# Mutating a minibinder against PDS5 homolog A

The target was a rosid sister chromatid cohesion protein, PDS5 homolog A, possibly a single domain of it: MDQSALQLVSEIGTNLRRQARPNKDFIVKSLRQAASSLSQLEQASSPEALKKLKPLTEAIVHGLLQHRDKDVRLLVAICVTEMFRVMAPEPPFVDKYLRDVFKLILSTFTELADTASPLFSRRAKIAETVARCKCCVIVGY

The starting design was a 76-residue minibinder: NKDPLVLLFNFAESFYEKFKNYNDKRMIEIFIDMLDEIVDIARELKSANSSSNSEEKDEMIDKFKEWRDAFRRKSQ

The predicted pose of the binder on its target:
């Protein structure tokens, strides 16, 4: 378990929560950093990991799941997928948010039906990342 | 570059393998609803890309239903 990556995820979540209305560029930068840090973590369902992930899970459920910007929602989907991988088989979200979280993840695939969109190539890359996550893709054995 | 339906299949397979032994009935109901939605998305993706491998795509959709039905049996 990379404890500095986990600590950085905690700090990113905390900083996202400090602003009532953070601008898009701050959100995008923060979520990219969180996704990168999350990708460095091994699967380890533990009370310490859940505690360190909590600031990010709270930032996500309190504004980012329903964010109007599609780029933000796609980055949230990546972060959430990585959090499922790290905490597997324990869900990183309580059940009242879980339906909305799954709807967000599944939207990355639904949007691929629009093959004429100028965003198609970017959406396909994100869906590929979601599909290759250990939670989302069987990697080796 | 991968077929979107194949990507969805890989996601759903990984998800099922991680959670197939989960016992919380409220969570199982959420998983069932998610797999129902996956079936609908898969049909839309199949329709949007009509050019290839209809039988393989039907087999993938049948697999999603099989996984959903496995969770349904656990919720009884």

Two binder helices lay across a largely hydrophobic site, centred on the target's helical residues Phe102, Leu106 and Phe109. The target's Leu112 and Ala113 marked one end and its Pro89–Pro91 loop the other, with the charged Asp95 and Arg99 along one edge. All structures and outcomes here came from computer prediction and may not reflect real binding.

## 1. P4W+F15E

The predicted verdict on P4W+F15E was a large loss. In the binder's first helix, Pro4 had rested against target Leu112, and Phe15 against target Phe102. The mutant could not be placed reliably. Burying a charge beside Phe102 was a plausible cause, though the bulky tryptophan may also have interfered.

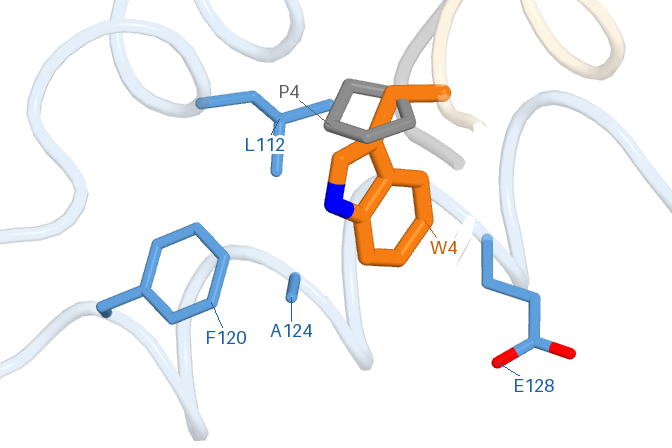
P4W near target Leu112, Phe120, Ala124 and Glu128, with the old side chain gray, the new one orange and target residues blue. The close-ups each come from a single predicted structure, whose polar contacts are dashed; some don't hold up in repeat predictions, and the text doesn't count them.

## 2. K2D+F19M

With K2D+F19M, the modelled interaction suffered. Binder Lys2, in the opening loop, had grazed target Glu128, so aspartate brought two negative charges together. In the first helix, Met19 kept phenylalanine's contacts with target Phe84 and Pro89. Repulsion, the missing ring or both could have been responsible.

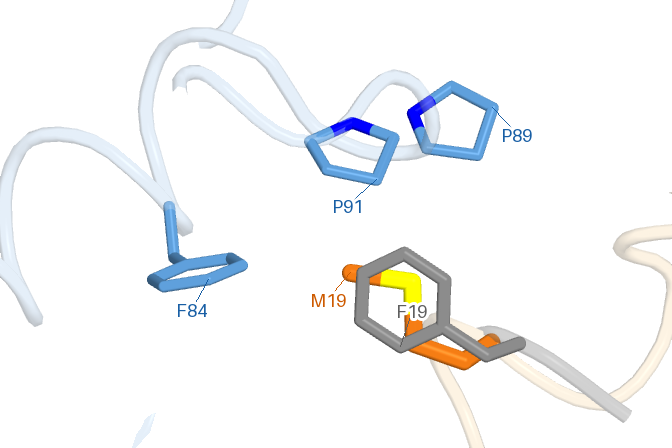
F19M beside target Phe84, Pro89 and Pro91.

## 3. L8K+I30V

Introducing L8K+I30V severely impaired predicted binding. Binder Leu8 had touched target Phe109, while Ile30, in the second helix, had sat among target Asp95, Leu98, Arg99 and Phe102. No dependable complex emerged. One hydrophobic contact had become charged and another smaller, and either might have weakened the packing.

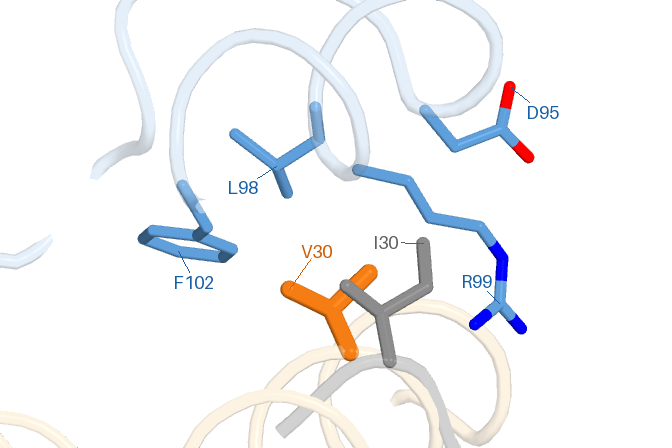
I30V laid onto the earlier design's pose, with target Asp95, Leu98, Arg99 and Phe102.

## 4. F11I+S14L

Once F11I+S14L was made, the binder was expected to grip far more loosely than the best design so far. Its Phe11 had nestled against target Ile105, Leu106, Phe109 and Val130, and its Ser14 had hydrogen-bonded to the backbone of target Lys134 and Cys135. The mutant's position was uncertain, perhaps because isoleucine could not fill the ring's space and leucine had no hydroxyl.

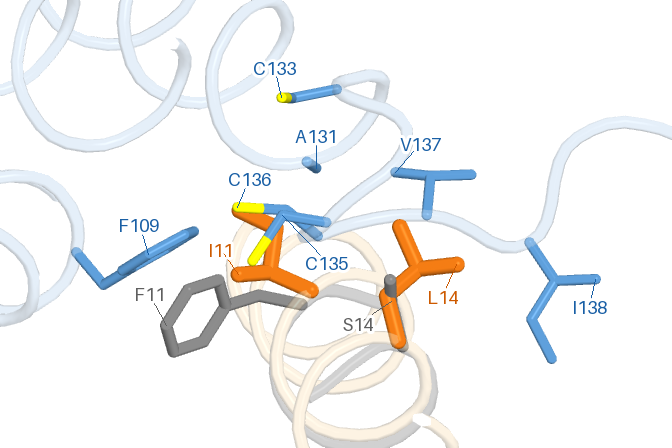
F11I+S14L laid onto the earlier design's pose, near target Phe109, Ala131 and Cys135.

## 5. F19W+D33E

F19W+D33E scored a predicted gain and became the best design so far. Binder Trp19 kept the contacts with target Phe84 and Pro89 and spread across Ala88, Glu90, Pro91 and Pro92. Binder Glu33 preserved the salt bridge to target Arg99. Broad aromatic rings stack well against prolines, making tryptophan the likelier contributor, although the mutations were not separated.

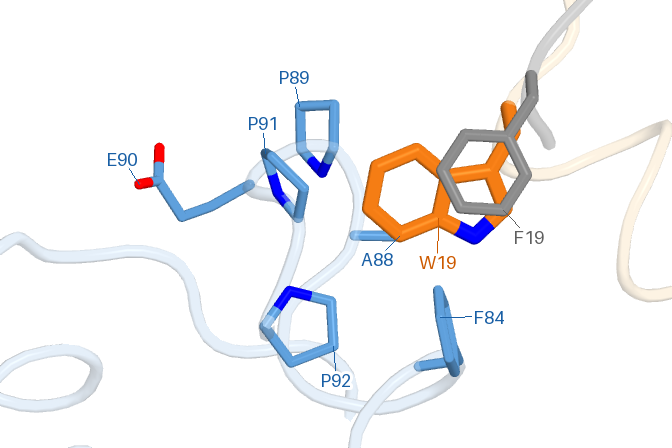
F19W with target Phe84 and the loop from Ala88 to Pro92.

## 6. E37A+L45I

The computed interaction was weaker for E37A+L45I. In the binder's second helix, Glu37 had leaned on target Leu106, which alanine scarcely reached. Ile45 kept target Ala113 but lost leucine's contact with Leu112. A new hydrogen bond from binder Asn49 to target Thr115 apparently did not make up for the thinner packing.

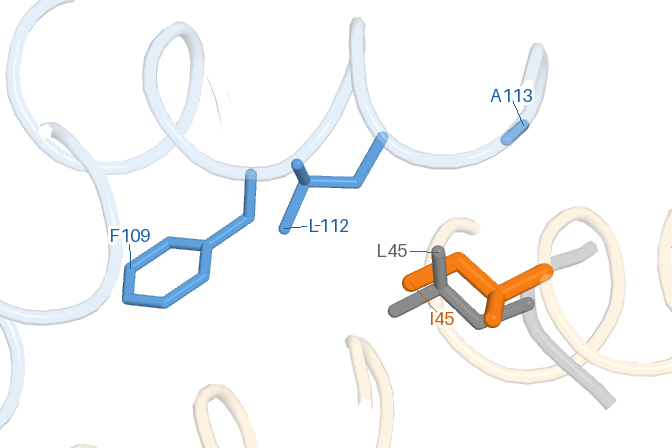
L45I near target Phe109, Leu112 and Ala113.

## 7. P4T+M34A

With P4T+M34A introduced, the prediction was a major impairment. Binder Thr4 kept target Leu112 but lost Phe120, which proline had touched in the best design so far. Ala34 kept target Phe102 but lost methionine's reach to Leu106, possibly leaving a central gap. Binder Asp24 also moved close to the similarly charged target Asp95.

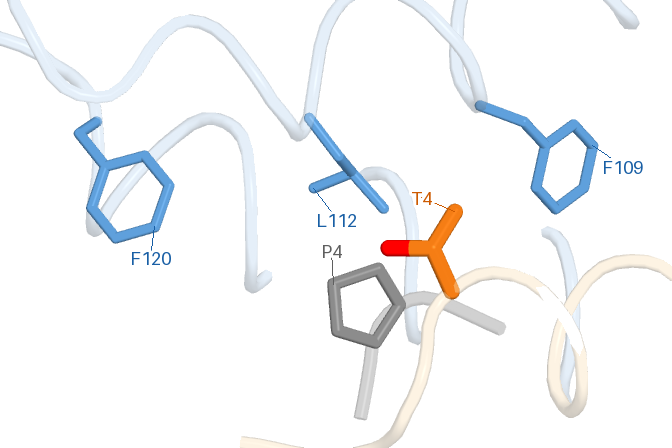
P4T near target Phe109, Leu112 and Phe120.

## 8. F11T+Y22W

After F11T+Y22W, the predicted grip was much looser than that of the best design so far. There, binder Phe11 had contacted target Thr81, Ile105, Phe109 and Ala131, and the loop residue Tyr22 had met target Pro91. No trustworthy arrangement was found. Both replacements of Phe11 had now accompanied this result, suggesting a need for its ring, though each came with another mutation.

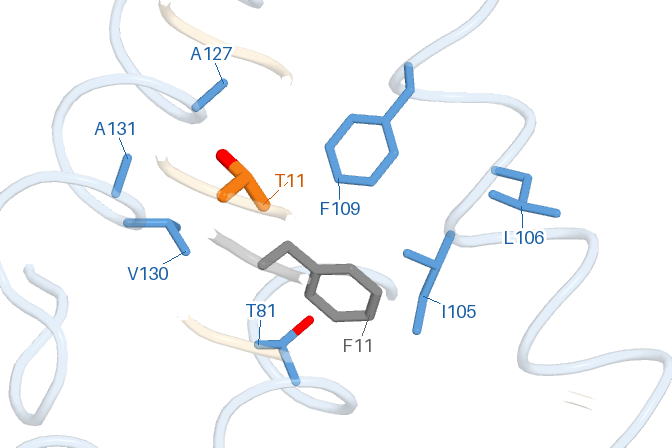
F11T among target residues including Thr81, Ile105, Phe109 and Ala131.

## 9. Y22L+E33I

The computed verdict for Y22L+E33I was a heavy loss. Binder Leu22 failed to hold tyrosine's contact with target Pro91. Ile33 still touched target Arg99 but could not form a salt bridge. Losing a ring contact and a charge pair together probably loosened this end of the interface.

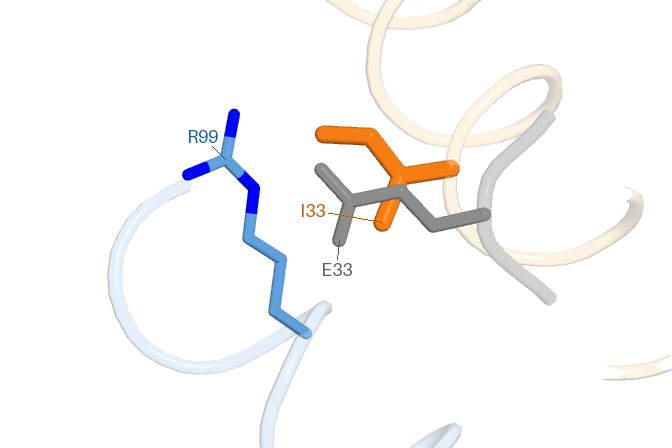
E33I beside target Arg99.

## 10. W19M+A48N

The predicted interaction suffered badly with W19M+A48N. Binder Met19 touched only target Phe84 and Pro89, giving up tryptophan's wider coverage of the loop. Asn48, late in the second helix, exchanged alanine's packing against target Ala113 for a hydrogen bond to its backbone. The lost coverage seemed a likely cost, but asparagine could have contributed.

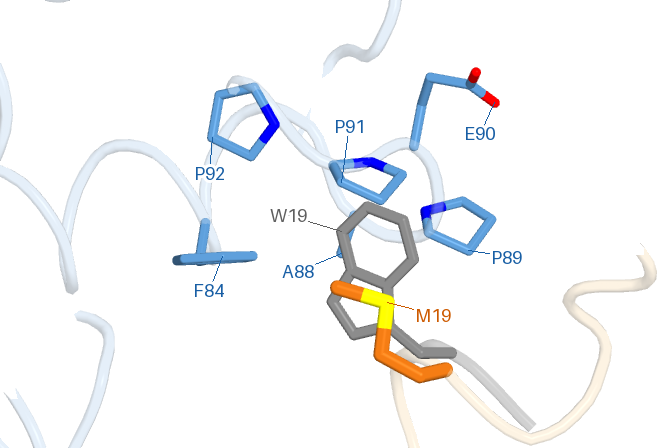
W19M with target Phe84 and the loop from Ala88 to Pro92.

## 11. Y22F+L45D

Introducing Y22F+L45D sharply impaired modelled binding. Binder Phe22 still met target Pro91, whereas Asp45 lost leucine's hold on target Leu112 and Ala113. Nearby, binder Ile41 slipped from target Phe109 to Thr110. A short, charged side chain suits a hydrophobic patch poorly, so aspartate was the stronger suspect.

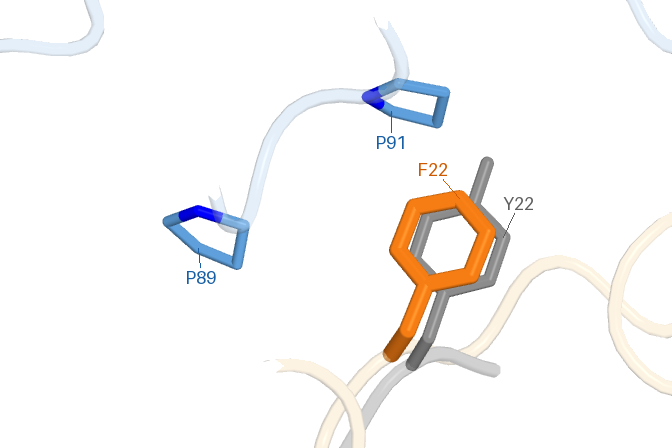
Y22F beside target Pro89 and Pro91.

## 12. E33Q+M34W

Once E33Q+M34W was made, the binder was predicted to hold far less tightly than the best design so far. Its Gln33 reduced the salt bridge with target Arg99 to a hydrogen bond. Trp34 retained target Phe102 and Leu106, but binder Met27 and Ile30 lost target Asp95. The missing charge may have mattered, or the larger ring may have displaced the helix.

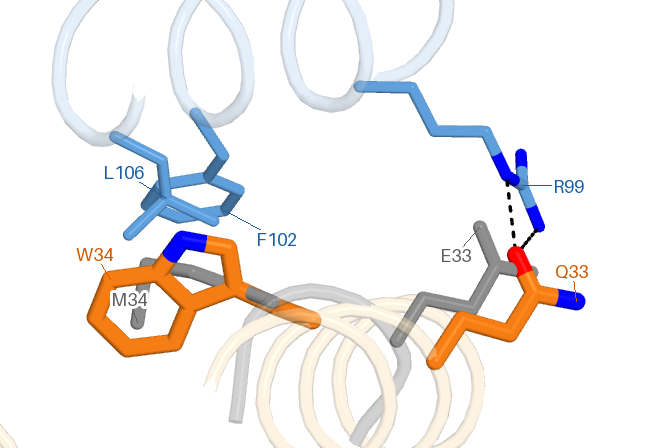
E33Q+M34W with target Arg99, Phe102 and Leu106.

## 13. I38L+A48L

I38L+A48L scored a large predicted loss. In the binder's second helix, Leu38 only brushed target Leu106, which isoleucine had sat against, while Leu48 kept target Ala113. More distant contacts also vanished, including binder Pro4 with target Phe120. Altered branching or extra bulk may have shifted the fit, despite the unchanged hydrophobic character.

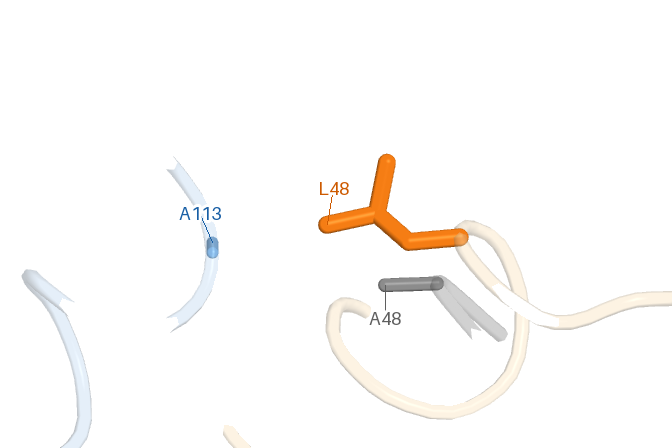
A48L beside target Ala113.

## 14. V6E+N10E

The modelled interaction benefited from V6E+N10E, which was carried forward as the best design so far. In the binder's first helix, Asn10 had only skimmed target Ala131, but Glu10 lay against target Arg132 and formed a salt bridge. Neither valine nor glutamate at position 6 made a lasting contact. The new charge pair was the likeliest explanation, even though binder Lys2 also approached the positive Arg132.

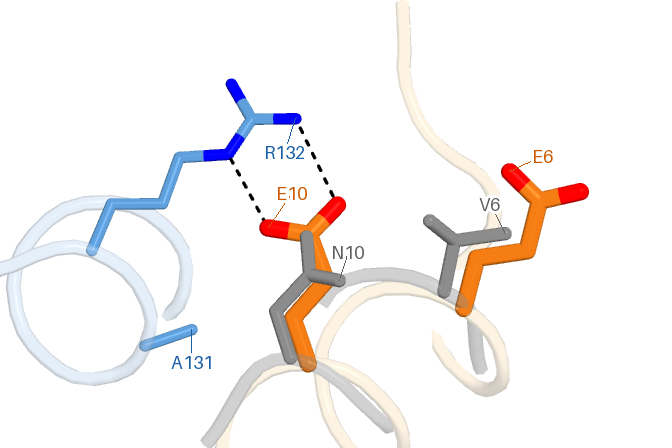
V6E+N10E with target Ala131 and Arg132.

## 15. M27L+S50P

With M27L+S50P introduced, predicted binding was impaired. In the binder's second helix, Leu27 kept target Pro91 and Leu98 but lost methionine's contact with Asp95, as did nearby Ile30. Loop position 50 stayed clear of the target before and after. Leucine's shorter reach may have hurt, though proline could have acted indirectly by stiffening the backbone.

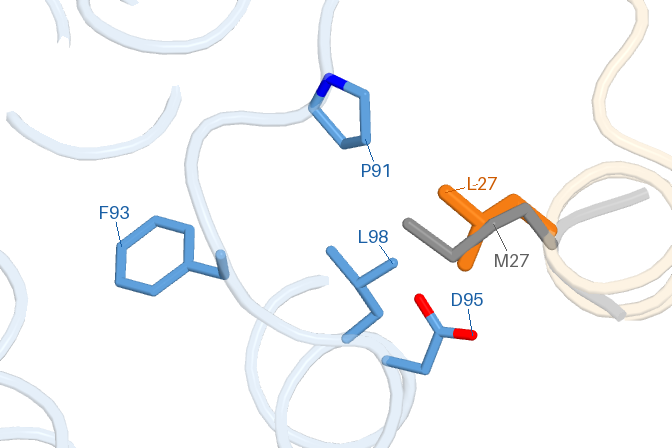
M27L among target Pro91, Phe93, Asp95 and Leu98.

## 16. S14N+R26Y

After S14N+R26Y, the expected grip was looser than that of the best design so far. Binder Ser14 had by then no stable contact, while Asn14 hydrogen-bonded to the backbone of target Ala131 and touched Cys136. Tyr26 replaced arginine's salt bridge to target Asp95 with packing and hydrogen bonds to Asp95's backbone and to Arg99. These apparently did not offset the lost charge pair and lost contacts elsewhere, including binder Tyr22 with target Pro91.

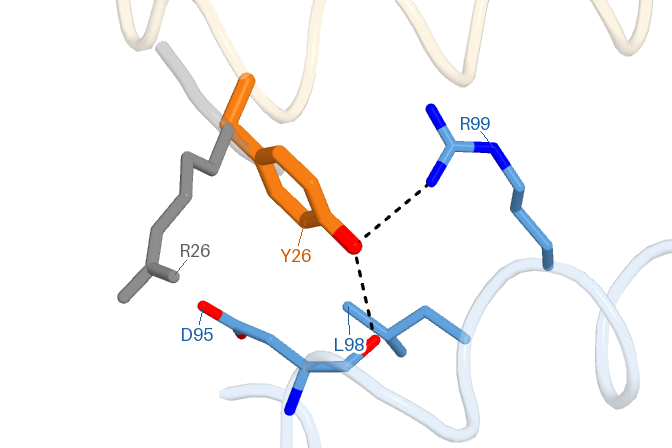
R26Y near target Asp95, Leu98 and Arg99.

## 17. P4Y+M27K

The predicted verdict on P4Y+M27K was a steep loss. Binder Tyr4 kept target Leu112 and Phe120 and added Ala124. Lys27 formed a salt bridge with target Asp95 but abandoned Pro91 and Leu98, and that hydrophobic packing may have been worth more. The contacts did not explain any cost from tyrosine, though proline may have helped shape the start of the helix.

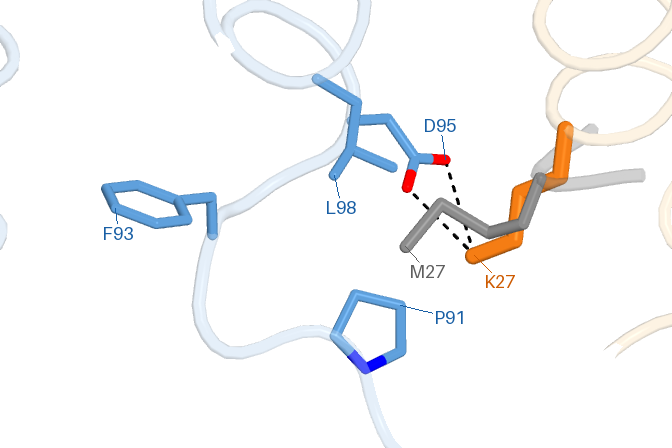
M27K among target Pro91, Phe93, Asp95 and Leu98.

## The final design

The best design overall was mutant 14, which combined V6E+N10E+F19W+D33E: NKDPLELLFEFAESFYEKWKNYNDKRMIEIFIEMLDEIVDIARELKSANSSSNSEEKDEMIDKFKEWRDAFRRKSQ

It was predicted to bind far better than the starting design, with a confidently modelled interface.

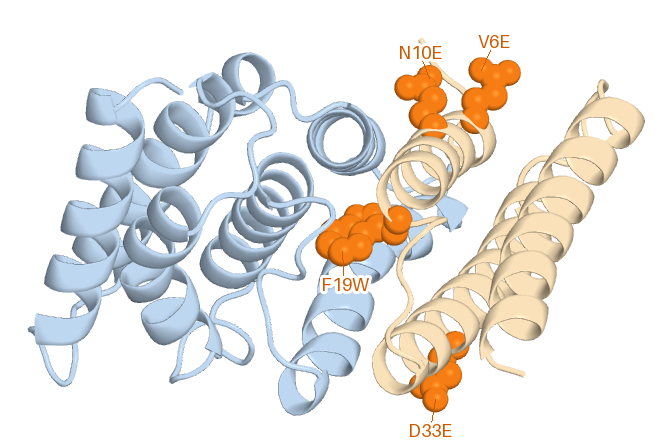
The final complex, with the target pale blue, the binder pale orange and side chains that differ from the start as orange spheres.

## What the predictions favored

Because mutations came in pairs, each preference here was an inference. The predictions favored a closely fitted hydrophobic centre: binder Leu7, Leu8 and Phe11 around target Phe109, Phe15, Ile30, Phe31 and Met34 against target Phe102, and Ile38 and Ile41 against target Leu106.

At one end, they favored a broad aromatic, binder Trp19, across the target's proline-rich loop, supported by Tyr22 and the long, nonpolar Met27. At the other, they favored binder Pro4, Leu45 and a small Ala48 around target Leu112 and Ala113.

Along the edges, they favored complementary charges: binder Glu10 with target Arg132, binder Arg26 with target Asp95, and an acidic residue at binder position 33 with target Arg99.

The changes to avoid were putting charges on the hydrophobic patches, neutralizing those salt bridges, and shrinking, enlarging or rebranching side chains that already fitted the centre. New polar contacts that came at the expense of existing packing also went with weaker predicted binding.